Biochemist: A phenylalanine sits just past a pair of cysteines in a loop of our target, the Fe-S cluster assembly iron-binding protein IscA from Bacillota.

The target sequence is: MIVITEKAINFLNKKGRREVIIEYPEYRASCECAFVQVPEIFAKKPKTEENYCKTVVDGVEVFLSKQVALPAENDVTIDLDSFLGIKSLTVSGFKSED

The starting minibinder, 82 residues long, is: SNMLRKMAKYMRMVLVYLVEDEGIKKKKDVEKWLEKNRYKIYLDMLRKFGLSIKNKAFKILFDRFMKENLPSMLDYFEYLLQ

Predicted starting complex, target first:
Amino acid sequence: MIVITEKAINFLNKKGRREVIIEYPEYRASCECAFVQVPEIFAKKPKTEENYCKTVVDGVEVFLSKQVALPAENDVTIDLDSFLGIKSLTVSGFKSED
Amino acid sequence: SNMLRKMAKYMRMVLVYLVEDEGIKKKKDVEKWLEKNRYKIYLDMLRKFGLSIKNKAFKILFDRFMKENLPSMLDYFEYLLQ
């Protein structure tokens, strides 16, 4: 259902973090072309838990927003990516309305 | 749509970095950072997307993307500060 790669786990351990949030960012994009709203991941605790479903995956607390639907037919993957030599968490596997 | 989505995902990661690691708090400083690093971003996108620097169509698309989506990037930046 939700899987976390070893790279992502190691990154979180390095930061001393055990919590992630998966949610739709609440902002209004001024342009509707490429900057569409998709579920994103952040290495932080939620300010309040009432709008999240909590699950534990490989020792990581995953706070999934109640507004985010998990796909029935494939896994959601928490991974580590890089750009400009910088590491960043990513989430993928949400196929509808990317 | 695939290439535009890849560019948008890339820039969202950049904006997270600017807020979390560079500690940028003002839209003007985001704009200055993006202007200063525009060519580096372009080259890294070529590398990451497996494109040749000779791909003039991508250069045009990149320039348009960065110009047209700056307001949305600033909207996302403000969201990240909350």
């Amino acid at each position: 259902m939700i899987v976390i790669t070893e790279k992502a786990i190691n990154f979180l351990n390095k930061k001393g973090r055990r919590e992630v949030i998966i949610e739709y960012p609440e902002y209004r994009a001024s342009c509707e072309c490429a900057f569409v709203q998709v579920p994103e991941i952040f290495a932080k605790k939620p300010k309040t838990e009432e709008n999240y479903c909590k699950t534990v995956v490989d020792g990581v607390e995953v706070f999934l927003s109640k507004q985010v639907a998990l796909p029935a037919e494939n896994d959601v993957t928490i991974d580590l990516d890089s750009f400009l030599g910088i590491k960043s968490l990513t989430v993928s596997g949400f196929k509808s309305e990317d | 749509s695939n290439m535009l989505r890849k560019m948008a995902k890339y820039m969202r990661m950049v904006l997270v970095y600017l807020v979390e690691d560079e500690g940028i708090k003002k839209k003007k400083d985001v704009e200055k950072w993006l202007e200063k690093n525009r060519y580096k971003i372009y080259l890294d996108m070529l590398r990451k997307f497996g494109l040749s620097i000779k791909n003039k169509a991508f250069k045009i698309l990149f320039d348009r993307f960065m110009k047209e989506n700056l307001p949305s990037m600033l909207d996302y930046f403000e969201y990240l500060l909350q």

How does the binder meet that ring?

Structural biologist: These structures and outcomes are all computed, not measured, and may be mistaken. The ring is target F35, and it lies against binder helices 1 and 3. Helix 3 also covers target P25 and Y27, while helices 1 and 2 meet the target strands around D81 and F83.

Biochemist: With that design as the parent, would R12L+F65M be a stronger or a weaker candidate for binding?

Structural biologist: Weaker, by prediction. In the parent, both residues touch target F35, and R12 forms a salt bridge with target E40. The variant cannot be placed reliably. Losing the charge or the ring could be responsible.

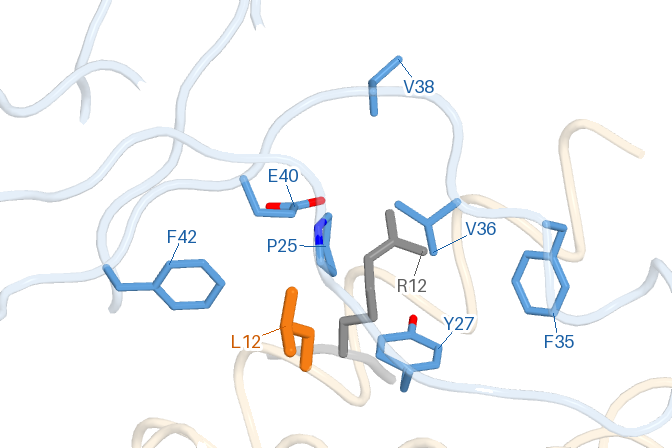
R12L near target F35 and E40, with the old side chain gray, the new one orange and target residues blue. Only one of the repeated predictions is pictured each time, with dashes for its possible hydrogen bonds; the description keeps to bonds found in a majority of the models.

Biochemist: What does V14L do to complex formation?

Structural biologist: It is predicted to leave it about the same, so the parent stays. Either side chain rests against target F83, suggesting that the extra carbon adds little. Binder K9 gains a salt bridge to target E97, while binder M11 leaves target F35.

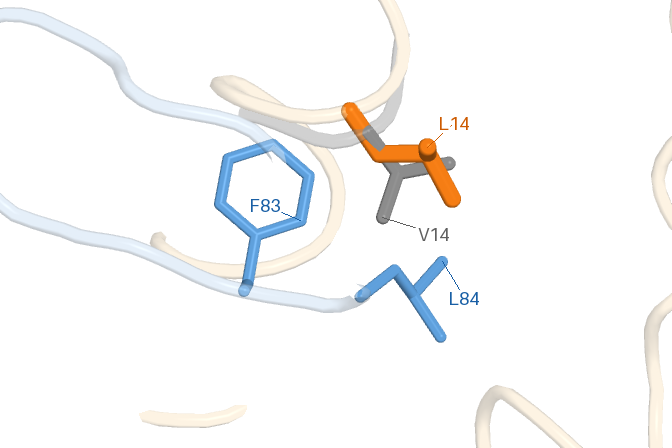
V14L beside target F83 and L84.

Biochemist: After K48L+L80P, does the binder attach better?

Structural biologist: No, it is expected to attach far less well, and no dependable pose emerges. Leucine cannot reproduce K48's salt bridge to target D81 or its hydrogen bond to the target S82 backbone. Proline replaces a leucine lying on target F42 and may also distort helix 3.

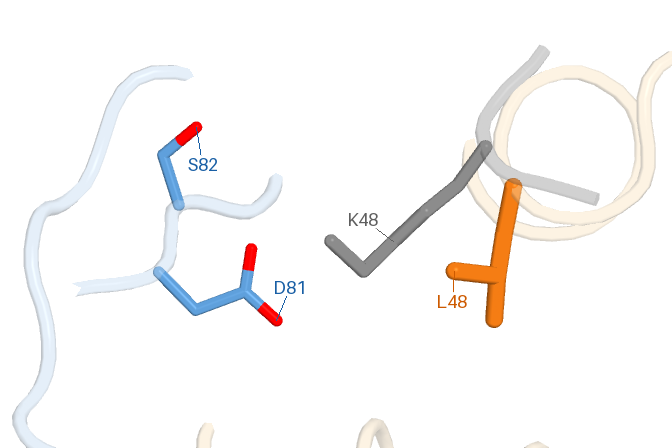
K48L near target D81 and S82, with the variant laid onto the parent's pose.

Biochemist: Is M73V a stronger or a weaker candidate?

Structural biologist: Stronger, the prediction suggests, and it becomes the parent. Methionine on helix 3 packs against target F35, whereas valine only grazes target A34. Binder A8, M11 and R12 also leave F35, but binder L4 and R5 reach target C33, and R12 reaches target V36. The shorter side chain may let the target loop settle differently along helix 1.

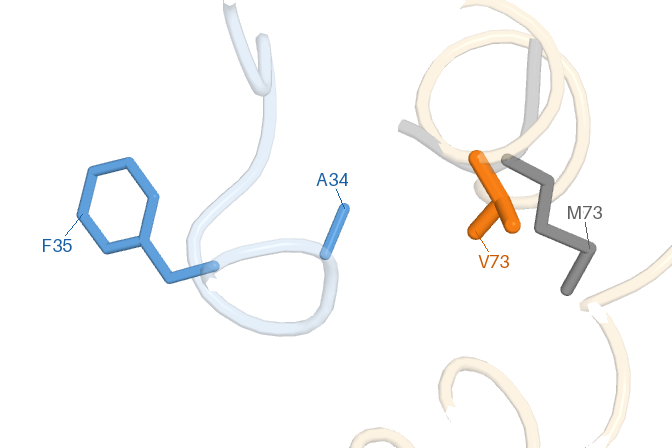
M73V beside target A34 and F35.

Biochemist: Predict the effect of M13Y+V16K+D44E on complex formation.

Structural biologist: It is predicted to be favoured, and all three edits carry forward. On helix 1, Y13 keeps methionine's contact with target F83, spreads onto target S88 and T90, and hydrogen-bonds to target D81. V16 hardly reaches target F42, but the longer K16 lies against it and bonds to the target I41 backbone. On helix 2, E44 retains aspartate's contacts with target F83 and L84. Greater reach with polar tips plausibly helps, though no single edit can take the credit.

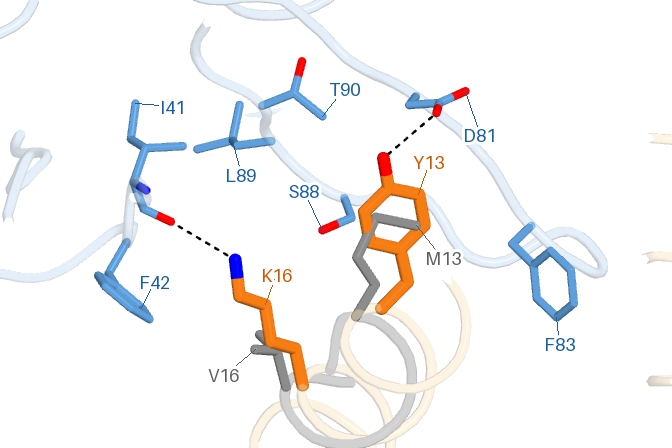
M13Y+V16K among target I41, F42, D81, F83, S88 and T90.

Biochemist: Does V73M+D75A make it attach better than before?

Structural biologist: Yes, it is modelled to attach better, and this is the new parent. The restored methionine returns to target F35, and A75 touches target Y27 as the aspartate does. Binder L4 and A8 gain target A34, and binder R5 moves from target C33 to V36. Removing a charge beside an aromatic ring may help. Since M73V is itself a gain in the starting design, this pair doesn't show methionine to be superior.

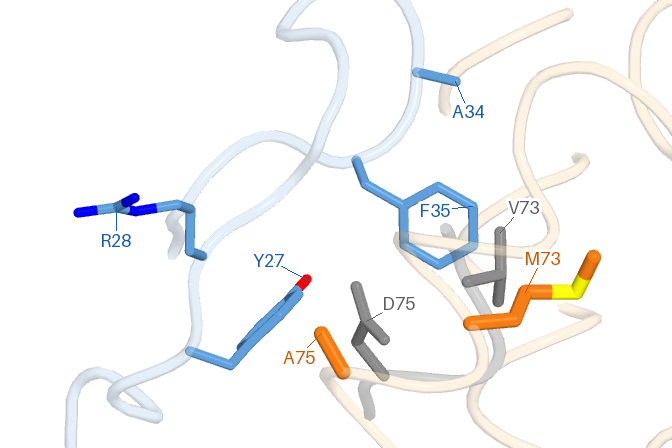
V73M+D75A near target Y27, R28, A34 and F35.

Biochemist: Would Y13S+Y17L bind more strongly or more weakly?

Structural biologist: Far more weakly, by prediction, with no trustworthy placement. Serine is probably too short to replace Y13 across the target strands, and leucine removes the ring that meets target I86. Either loss could matter.

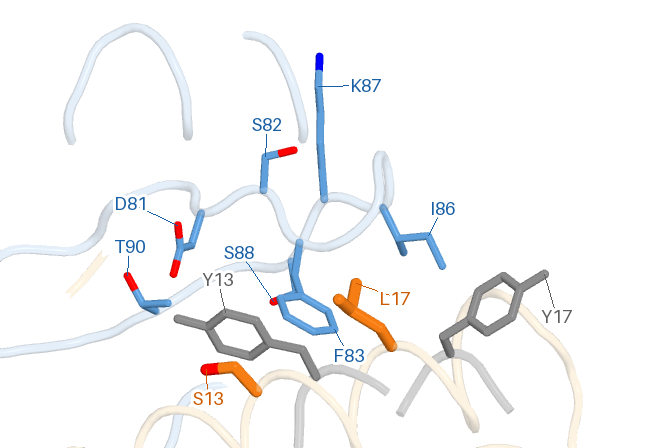
Y13S+Y17L near target D81, F83, I86 and S88.

Biochemist: How does complex formation respond to R12Y+K48L+Q82W?

Structural biologist: It is predicted to be strongly disfavoured. Y12 merely brushes target Y27 and E40, without arginine's salt bridge. L48 keeps target F83 but gives up the polar links to target D81 and S82. The binder's terminal residue scarcely meets target K47 either way, so I suspect the lost charge pairs.

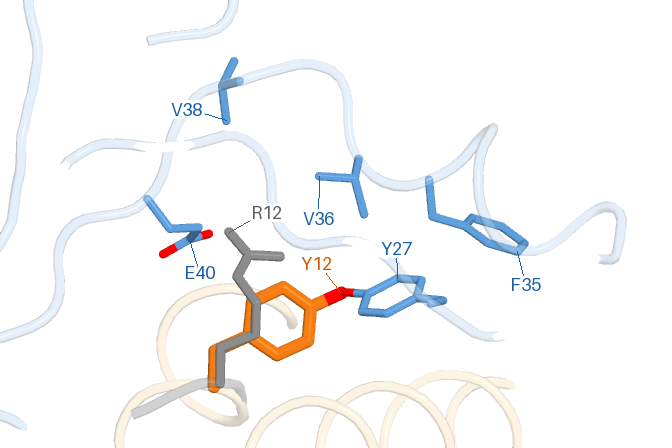
R12Y near target Y27, F35 and E40.

Biochemist: With E44K, is attachment any better?

Structural biologist: No, computed attachment is much poorer. Lysine still lies against target F83 and L84, but glutamate's hydrogen bond to the L84 backbone disappears, as does binder K48's salt bridge to target D81. Lysine cannot accept a hydrogen bond as a carboxylate does, and it may repel K48 a helical turn away.

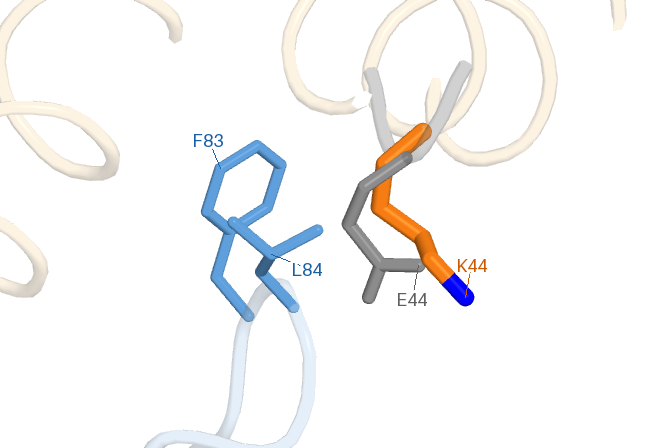
E44K beside target F83 and L84.

Biochemist: Is Y13N+M45F a stronger candidate or a weaker one?

Structural biologist: Weaker, it seems from the prediction. N13 retains only target S88 from tyrosine's broad footprint and loses the hydrogen bond to target D81. F45 meets target F83 just as methionine does, so the shrunken coverage at position 13 is the likelier cause.

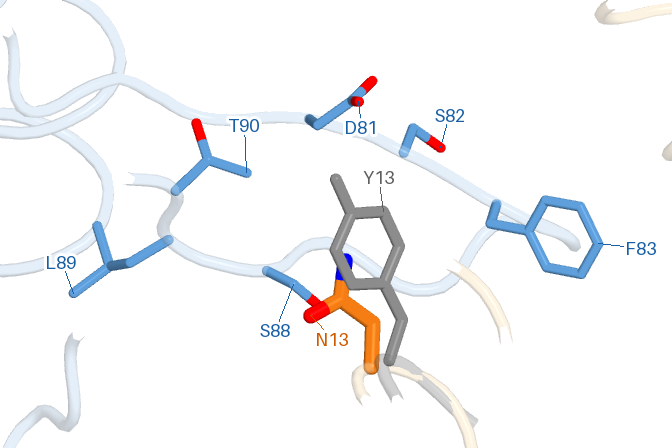
Y13N near target D81, F83, S88 and T90.

Biochemist: What is the forecast for the complex with R5V+I41W?

Structural biologist: Its formation is predicted to be disfavoured. V5 loses arginine's hold on target V36. On helix 2, W41 keeps target F83 and adds L84, but binder Y13 comes off F83. The bulky indole may gain its contact at a neighbour's expense.

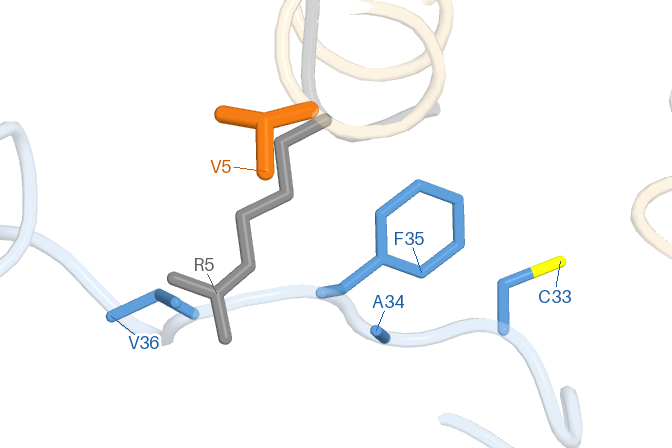
R5V near target C33, A34, F35 and V36.

Biochemist: Does the binder attach better after K16N+I41M+K48Y?

Structural biologist: No, it is expected to attach far less well. N16 only skims target F42, where lysine packs, and Y48 keeps none of lysine's contacts with target D81, S82 and F83. M41 adds target L84, and binder E20 and D21 pair with target R17 and K15, but these gains apparently cannot compensate.

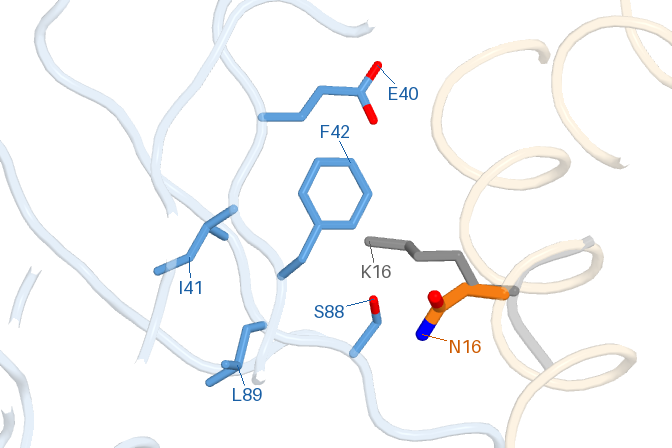
K16N near target E40, I41 and F42.

Biochemist: Stronger or weaker with S1R+K16M?

Structural biologist: Much weaker, as modelled. Binder position 1 makes no lasting target contact in either form. M16 only brushes target F42 and S88, and binder S72 loses target A29. Lysine's charge may matter near target E40, but the contacts don't fully explain so large a drop.

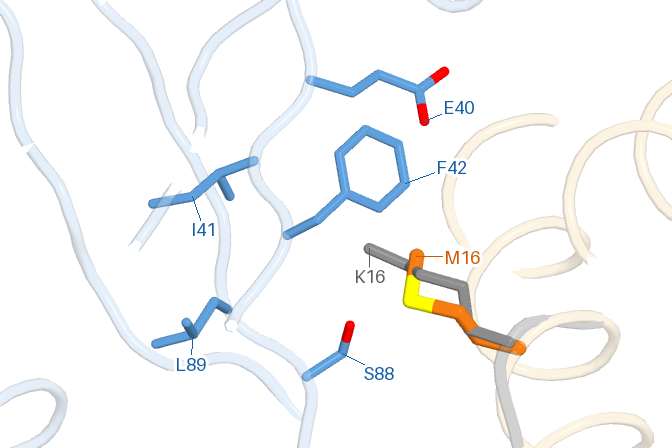
K16M near target E40, F42 and S88.

Biochemist: Predict how R12K+Y76K affects complex formation.

Structural biologist: It is predicted to be heavily disfavoured. K12 preserves the salt bridge to target E40, though not arginine's packing. Y76 lies against target P25, Y27 and E40 and hydrogen-bonds to E40, whereas K76 meets only target S30. Losing that ring and hydroxyl probably costs more, although neither edit is tested alone.

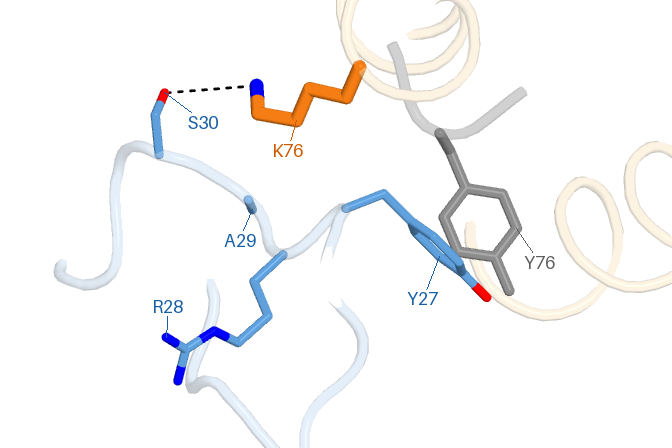
Y76K near target Y27 and S30, with the old binder laid onto the new pose.

Biochemist: Does S1R+R12E improve attachment?

Structural biologist: No, predicted attachment is far worse, and the pose is too uncertain to read. In the parent, S1 has no steady partner, while R12 pairs with target E40. Glutamate would put like charges together there, a plausible source of the loss.

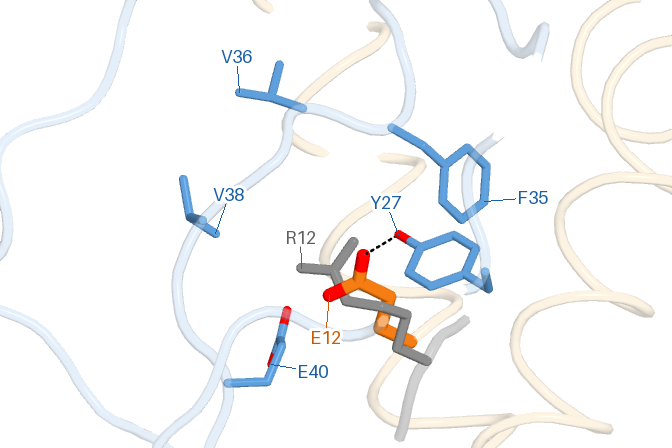
R12E near target Y27, V38 and E40.

Biochemist: Would N69D make a stronger or a weaker candidate?

Structural biologist: A far weaker one, by prediction. Asparagine on helix 3 rests against target F35, but aspartate makes no stable target contact, and binder F65 loses target A34 and F35 too. The side chains are nearly the same shape, which suggests that a negative charge is poorly tolerated beside this nonpolar patch.

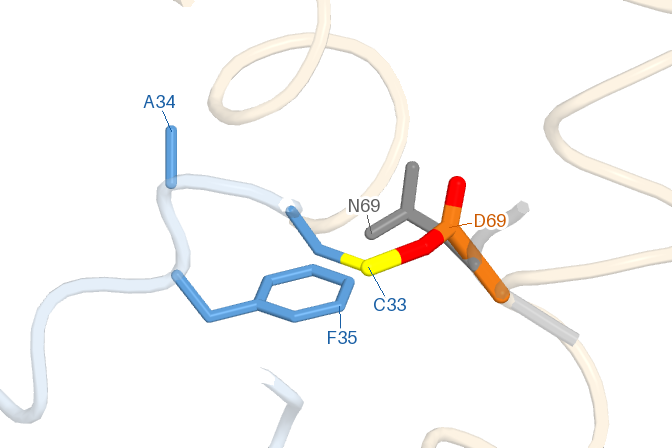
N69D near target C33, A34 and F35.

Biochemist: What happens to complex formation with F65Y?

Structural biologist: It is computed to be disfavoured. Phenylalanine covers target A34 and F35, while tyrosine holds neither, and binder L4 and A8 lose their contacts there as well. The added hydroxyl may lack room or a polar partner.

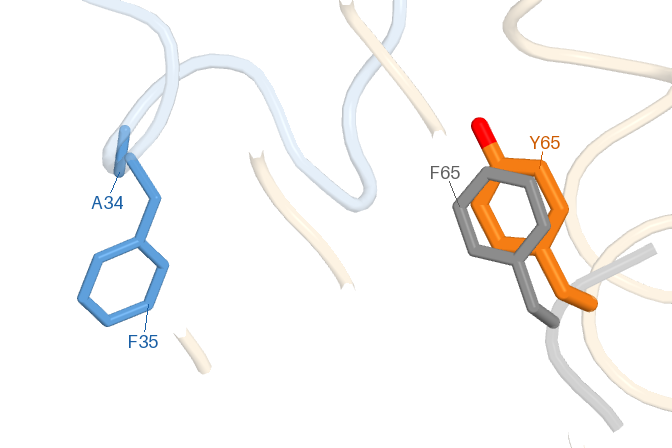
F65Y beside target A34 and F35.

Biochemist: After K16Y+S72T, does it attach better than the parent?

Structural biologist: No, it is predicted to attach less well. Y16 still meets target F42, and T72 keeps serine's packing on target A29 and F35 and its hydrogen bonding to target S30. Binder L4 loses target A34, but other contacts appear, so the contacts offer no clear explanation.

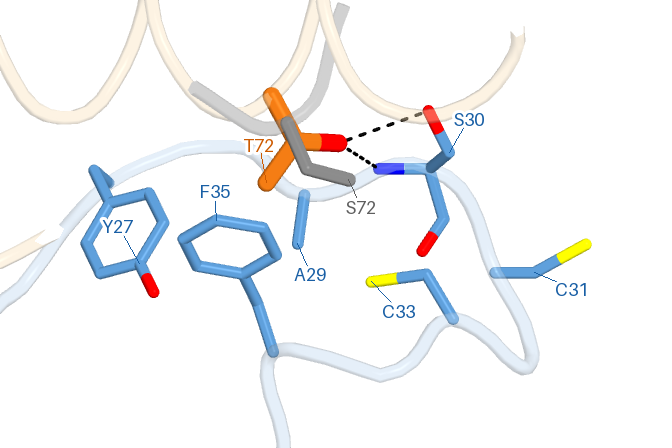
S72T near target A29, S30 and F35.

Biochemist: Which design is best overall?

Structural biologist: The parent established by V73M+D75A, which is predicted to bind far better than the start. With M73 restored, its net edits are M13Y+V16K+D44E+D75A.

Its sequence is: SNMLRKMAKYMRYVLKYLVEDEGIKKKKDVEKWLEKNRYKIYLEMLRKFGLSIKNKAFKILFDRFMKENLPSMLAYFEYLLQ

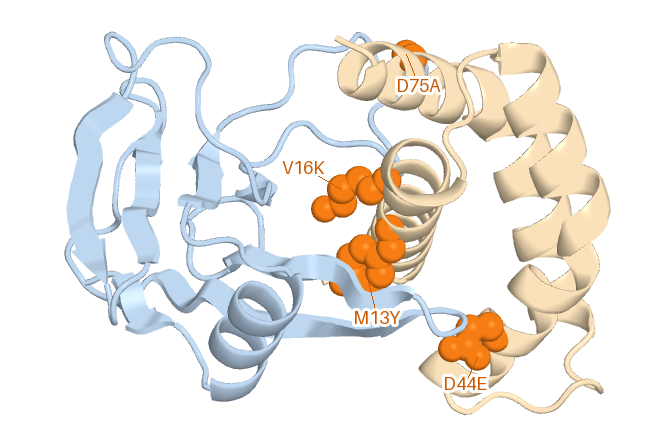
The whole final complex, with the target pale blue, the binder pale orange and side chains that differ from the start as orange spheres.

Biochemist: What does this target want from a binder?

Structural biologist: Around target A34 and F35, the predictions favour uncharged packing from binder L4, A8, F65 and N69, with methionine or valine at 73 depending on context. Further along helix 3, they favour S72 hydrogen-bonding to target S30, a small neutral A75 against target Y27, and tyrosines at 76 and 79 that cover target P25 and bond to target E40 and E23.

On the target strands, they favour positive residues at binder 12 and 48 facing target E40 and D81, lysine at 16 along target F42, and an acidic residue at 44 for the target L84 backbone. Tyrosine at binder 13 supplies both a broad ring beside target F83 and a hydroxyl for target D81.

The clearest things to avoid come from single edits: a positive charge at binder 44, a negative charge at 69 and a ring hydroxyl at 65. Combined edits also argue, less directly, against shrinking Y13, replacing K16 or Y76, removing the positive charge at 12 or 48, and putting proline into helix 3.